Engineer: The site is a mostly helical face of a tetratricopeptide repeat protein from Geminicoccus harenae, where greasy side chains lie among amides and charged groups. How does a nanobody cover the first kind without leaving the others short of hydrogen bonds?

The target sequence is: MAAFQAALLERSHERVPLDWATTQSNLGNVLAALGEREGNTIRLEEAVAAYRNALLEYSRERVPLLDWAATQNNLGIVLHVLGERRSDRKMLEQALVCVSNARAVYVNEARQIHRAPQLDARIAAIEGSLRNLYATP

The starting nanobody, numbered sequentially along its chain, is: QVQLVESGGGLVQPGRSLRLSCAASGYDIRFAYLAWYRQAPGKQRELVASIISGGNTNYADSVKGRFTISRDNGKNTVYLQMNSLKPEDTAVYYCNVGDTVYWGQGTQVTVSS

Backbone model:
Amino acid sequence: MAAFQAALLERSHERVPLDWATTQSNLGNVLAALGEREGNTIRLEEAVAAYRNALLEYSRERVPLLDWAATQNNLGIVLHVLGERRSDRKMLEQALVCVSNARAVYVNEARQIHRAPQLDARIAAIEGSLRNLYATP
Amino acid sequence: QVQLVESGGGLVQPGRSLRLSCAASGYDIRFAYLAWYRQAPGKQRELVASIISGGNTNYADSVKGRFTISRDNGKNTVYLQMNSLKPEDTAVYYCNVGDTVYWGQGTQVTVSS
């Protein structure tokens, strides 16, 4: 059953790649919510993988700007949580770039100015997490 | 650490071309909002061109039709092809990831007779 479902997902990926990417991003959202609710870092790691699958497919094609921005923001939030729990500088640096990517698209390109305060707050929080790691005398 | 290293600037005559390169390390550009900015003496830094992971691009009005942003995912490198250069294009050009987060050190482009 699981191997058959994996093969069907792979065939859908080849045929309708943007629909597949959207499904991967939505799967990431579900996994992130479960991981937060359950305190389950394995679910958070699965969310990261799903978001990255979506972004990899977006890297091959023109994409809806807001879908890309949302995926970036959601990936950044999960990487921030995981990066803090693991004291992982690389995850925190990636989180910062992800949320900043989302901000550039939402605010600068899509003119959704109302999103700026929340995105800026997340960026500042991630920068704070990085400063704590870099504050090694 | 995310590092961005620009190259390809120089002194050229009007009408000529230059190609800027920005080699990234510590971050996979397939996932990035990538931009070139420029800052002329005494002026504010301005967006020149941007590209997102799917190839969607934007350009400042002053460079449309003359400049092309592109990327090579295999080399983790973003490019700015600058054609039909004008004296007004004289500036330090900066590679950027995430709009305000990571910047290169800049490469000087000077367009003069």

Analyst: That depends on the position. Every complex here is a computed model, so each outcome is a prediction and not a measurement.

Engineer: Take Y to V at binder position 33. This CDR1 tyrosine packs against target N101, A104 and E109, hydrogen bonding to E109 and, through its backbone, to N101.

Analyst: Predicted affinity falls sharply, and no reliable binding pose emerges. Valine probably cannot replace the ring's reach or its hydroxyl.

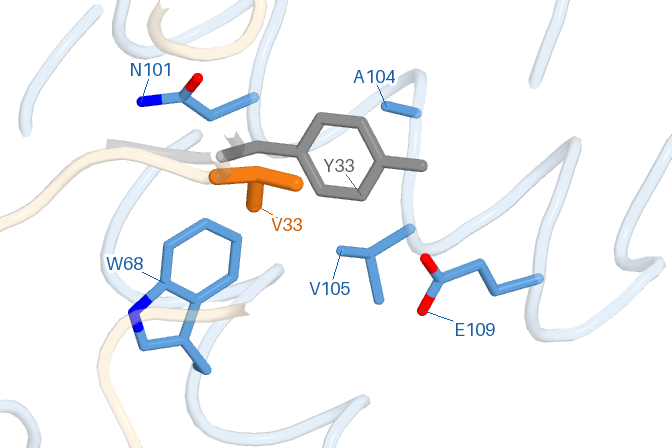
Y to V at position 33, overlaid on the earlier pose near target W68, N101 and E109, with the old side chain gray, the new one orange and the target's residues blue. In every panel, a dashed line is a polar contact in that particular model; the text follows the consensus of the predictions, so the two can differ.

Engineer: What about D to L at position 99? The CDR3 aspartate rests on target A104 and hydrogen bonds to N108.

Analyst: That is predicted to be very harmful. The complex becomes too uncertain to read contacts from, but leucine may be too bulky beside this helix.

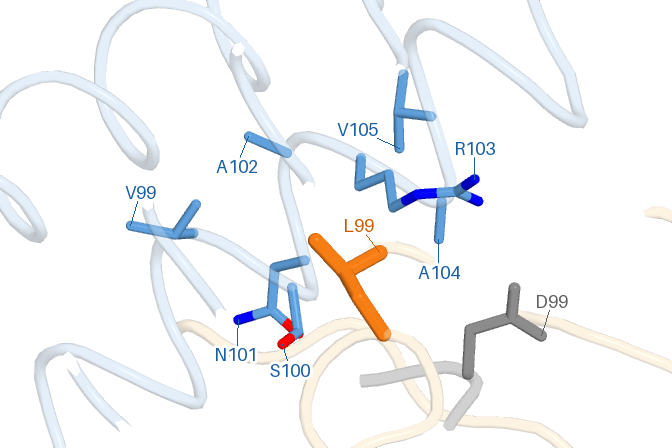
D to L at position 99, overlaid on the earlier pose near target R103 and A104.

Engineer: And F to L at position 31, in CDR1? The ring lies against target L55 and L56, while its backbone bonds to Q72 and N101.

Analyst: It is predicted to diminish binding. Leucine keeps the same partners, so the contacts don't explain the loss. Perhaps the broader ring covers those leucines better.

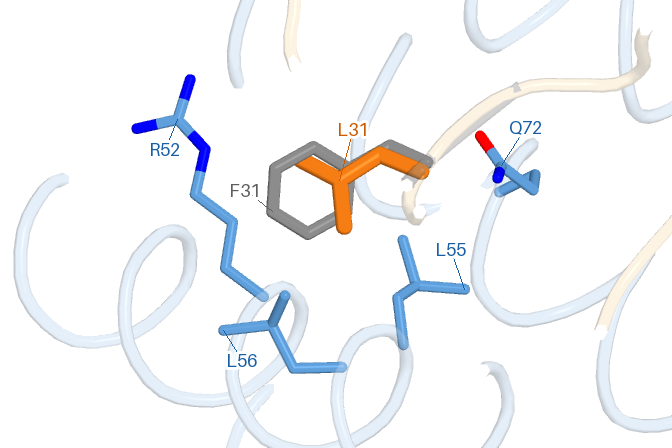
F to L at position 31, with target L55, L56 and Q72.

Engineer: How does Y to M at position 33 fare, replacing the tyrosine that meets target N101, A104 and E109?

Analyst: It is predicted to be very harmful, leaving no dependable pose. Since both methionine and valine fall short, the position likely needs the ring, the hydroxyl or both.

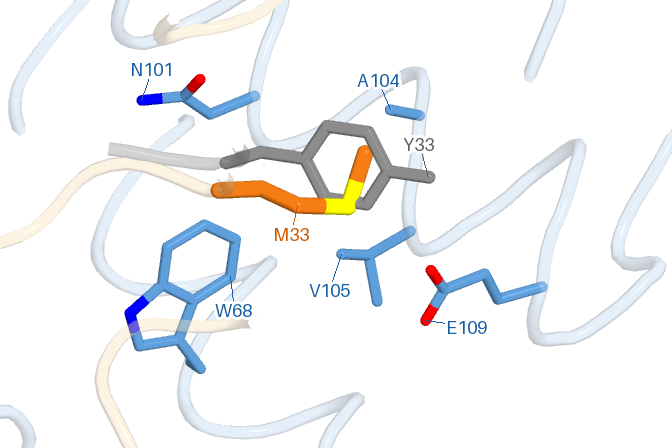
Y to M at position 33, overlaid on the earlier pose near target W68, N101 and E109.

Engineer: In CDR2, consider G to S at position 54. The glycine bonds backbone to backbone with target Y58.

Analyst: Predicted affinity drops steeply, and the model cannot place the binder with confidence. Such a close approach may leave no room for a side chain.

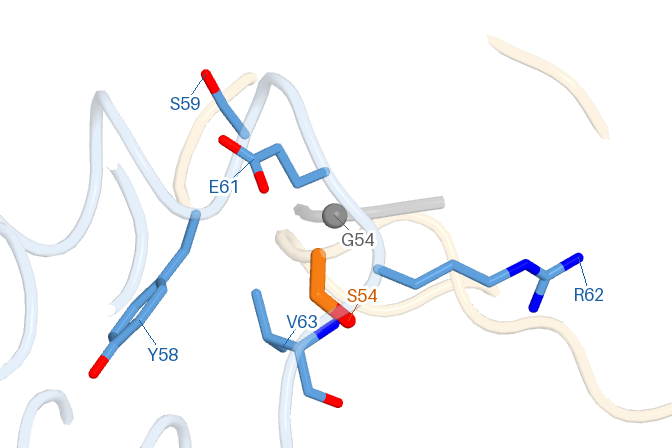
G to S at position 54, overlaid on the earlier pose near target Y58, S59 and E61.

Engineer: What of S to Y at position 53, where the CDR2 serine sits against target S59?

Analyst: The substitution is predicted to diminish binding greatly. No trustworthy pose results, possibly because a large ring crowds the loop away from the target.

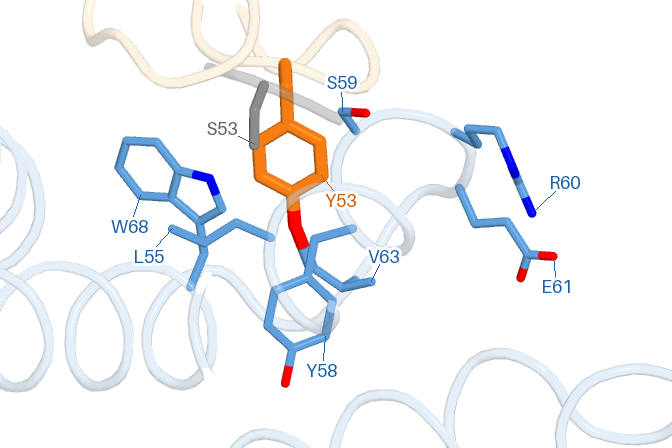
S to Y at position 53, with target Y58, S59 and E61.

Engineer: And G to S at position 55? This CDR2 glycine only grazes target E61 and R62.

Analyst: It is predicted to be harmless, with affinity about level. The serine's backbone bonds to target R62, and this spot seems roomier than position 54. Without a gain, the starting design remains the current lead.

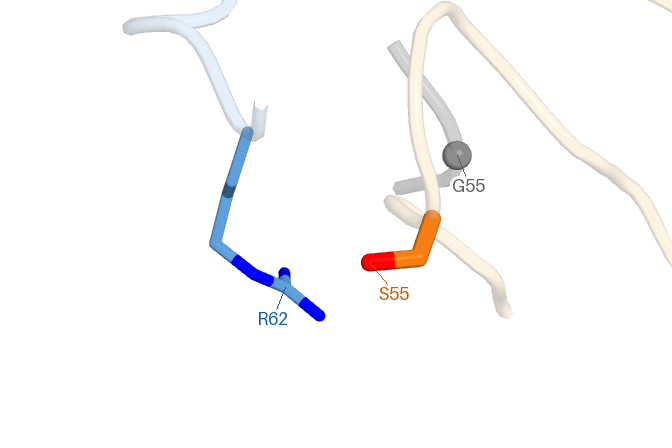
G to S at position 55, with target R62.

Engineer: Take N to S at position 58, a CDR2 asparagine that just brushes target E109.

Analyst: Predicted affinity rises, and this design becomes the current lead. The serine hydrogen bonds to target E109, joining binder Y33 and S50. Its shorter side chain probably sets a donor at a better distance from the carboxylate.

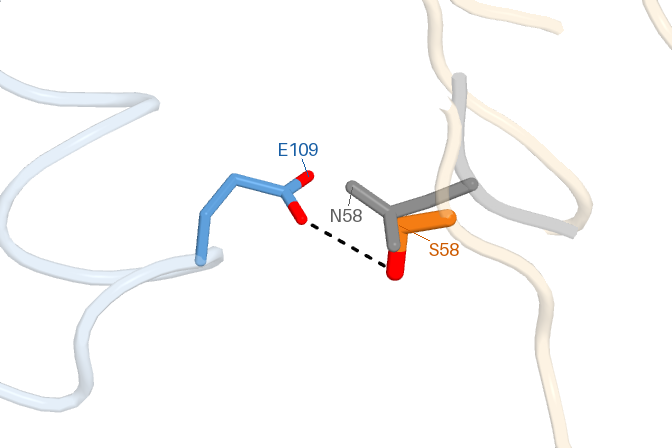
N to S at position 58, with target E109.

Engineer: What happens with T to K at position 100? The CDR3 threonine has only glancing contact with target S100.

Analyst: That is predicted to be harmful. Lysine finds no lasting partner. Binder Y33 also loses its packing on target E109, and binder S50 and S53 lose their bonds to target E109 and W68, respectively. The long, charged side chain may shift how the binder sits.

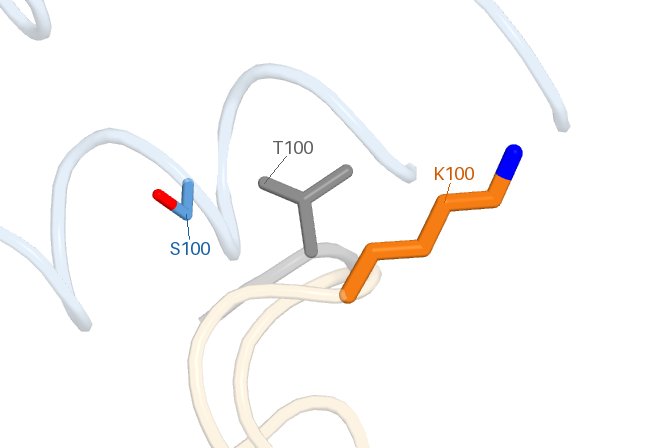
T to K at position 100, with target S100.

Engineer: Consider D to G at position 99, replacing the aspartate that touches target A104 and bonds to N108.

Analyst: It is predicted to boost binding, and the current lead now carries this glycine along with serine 58. Glycine hardly meets target A104, and the bond from binder S53 to target W68 goes, but binder I52 gains packing on target V105. Removing the side chain may let the binder settle closer, which would fit the leucine result.

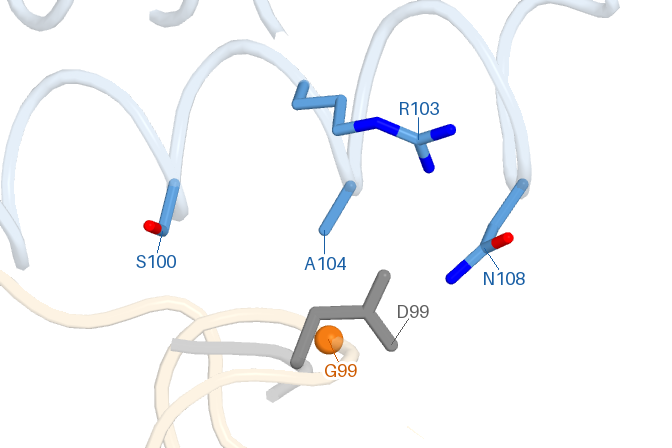
D to G at position 99, with target A104 and N108.

Engineer: And V to E at position 101? This CDR3 valine nestles against target L96 and S100.

Analyst: Predicted affinity falls a long way. The binder adopts a different pose, in which the glutamate has no stable contact. A charge is probably costly against that leucine, especially with target E93 on the same helix.

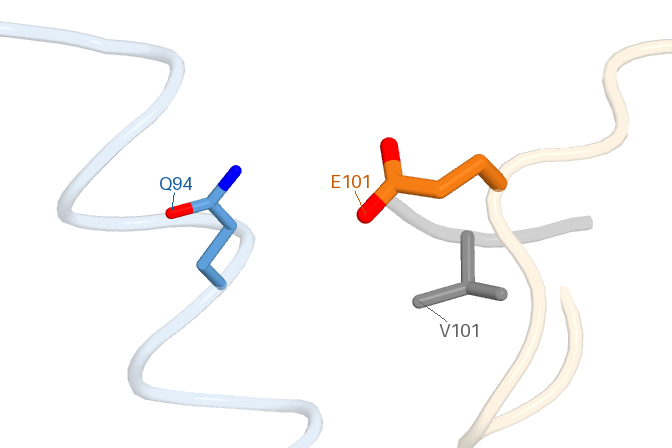
V to E at position 101, with the old binder overlaid on the new pose near target Q94.

Engineer: What about G to Y at position 98, in CDR3? The glycine skims target S100, N101 and A104.

Analyst: That is predicted to be very harmful, and no convincing complex forms. The glycine's light contact may reflect a narrow gap, too tight for a ring.

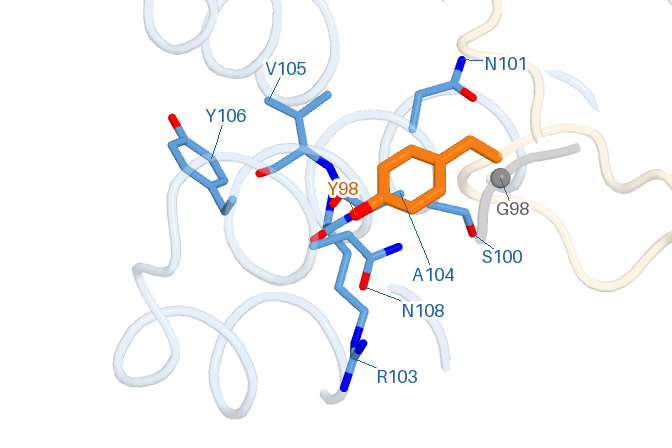
G to Y at position 98, overlaid on the earlier pose near target S100, N101 and A104.

Engineer: How does I to F at position 52 fare? The CDR2 isoleucine packs against target L65, W68 and V105.

Analyst: It is predicted to be helpful and joins the current lead. Phenylalanine keeps those partners and also reaches target E109. Binder G54 gains backbone bonds with target Y58 and E61, while framework R71 of the binder loses its bond to the target S59 backbone. The ring likely fills this hydrophobic patch more fully.

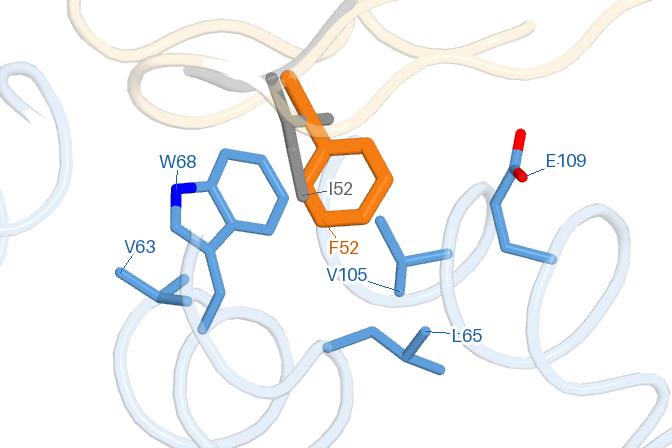
I to F at position 52, with target L65, W68, V105 and E109.

Engineer: Take S to V at position 58, where the serine hydrogen bonds to target E109.

Analyst: Predicted affinity falls sharply. Valine holds no consistent contact, binder F52 leaves target E109, and binder Y33 and L47 lose their bond and packing, respectively, with target N108. Valine has no donor for the carboxylate, which probably unsettles the surrounding network.

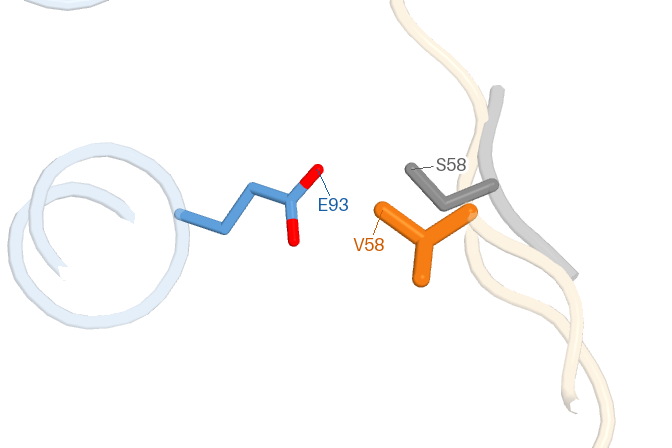
S to V at position 58, with the old binder overlaid on the new pose near target E93.

Engineer: And G to Q at position 54? Its backbone now pairs with those of target Y58 and E61.

Analyst: The substitution is predicted to diminish binding severely, with no credible pose. Together with the serine result, this suggests the turn needs glycine's small size or its unusual backbone angles.

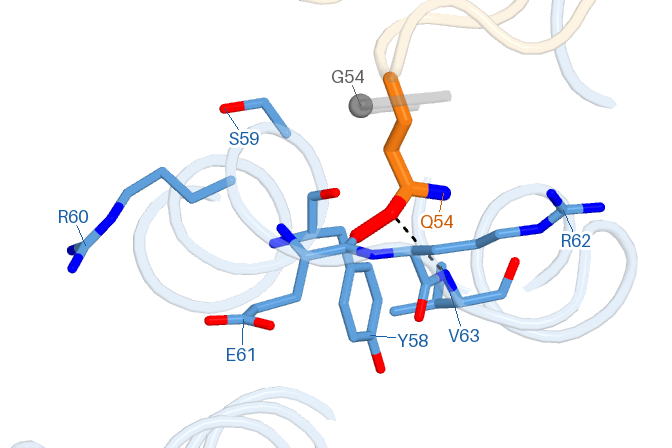
G to Q at position 54, overlaid on the earlier pose near target Y58, S59 and E61.

Engineer: What of G to N at position 98, the glycine lightly touching target S100, N101 and A104?

Analyst: Predicted affinity drops steeply, and the binder's placement is uncertain. Asparagine is much smaller than tyrosine, so even a modest side chain seems too much here.

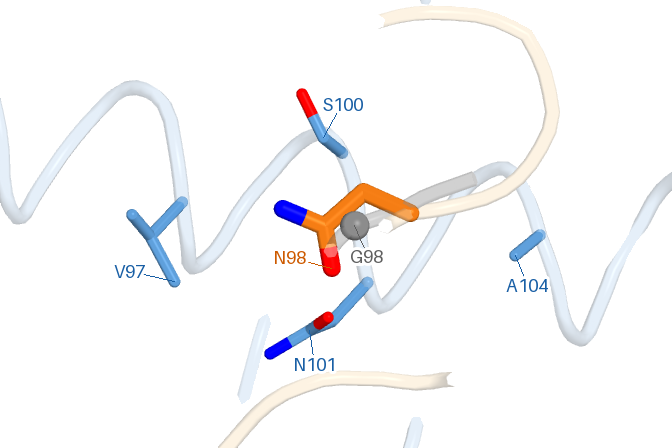
G to N at position 98, overlaid on the earlier pose near target S100, N101 and A104.

Engineer: Consider G to V at position 99, where glycine makes only faint contact with target A104.

Analyst: It is predicted to be harmful. Valine does pack on target A104, but binder Y33 loses packing on target W68, and binder L47 on target N108. Added bulk may prop the interface apart, costing more than the new contact gains.

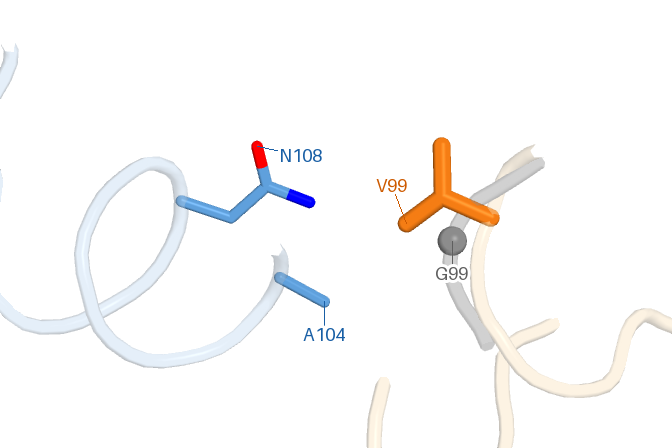
G to V at position 99, with target A104 and N108.

Engineer: Which design comes out best overall?

Analyst: The one combining N to S at position 58, D to G at position 99 and I to F at position 52. Its modeled interface is confident, and its predicted affinity is far above that of the start.

Its sequence is: QVQLVESGGGLVQPGRSLRLSCAASGYDIRFAYLAWYRQAPGKQRELVASIFSGGNTSYADSVKGRFTISRDNGKNTVYLQMNSLKPEDTAVYYCNVGGTVYWGQGTQVTVSS

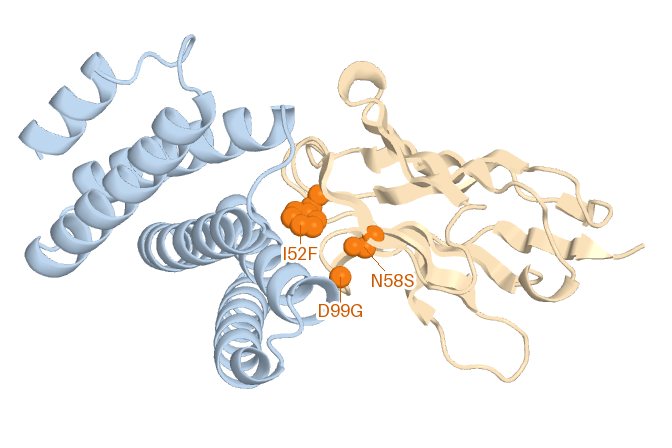
The whole final complex, with the target pale blue, the binder pale orange and side chains that differ from the start as orange spheres.

Engineer: So what does this target want from a binder?

Analyst: The predictions favor aromatic rings at three binder positions: F31 on target L55 and L56, Y33 across target W68, N101, A104 and V105, and F52 on target L65, W68 and V105. They favor hydroxyls around target E109, supplied by binder Y33, S50 and S58, and the nonpolar binder V101 against target L96.

Where the chains run close, they favor small residues: glycine at binder positions 54, 98 and 99, and serine over tyrosine at 53. The changes to avoid are bulk at those spots, aliphatic replacements at 31, 33 or 58, lysine at 100 and glutamate at 101. A lightly touching residue may have no space to grow, and a new contact is worth little if it costs others nearby.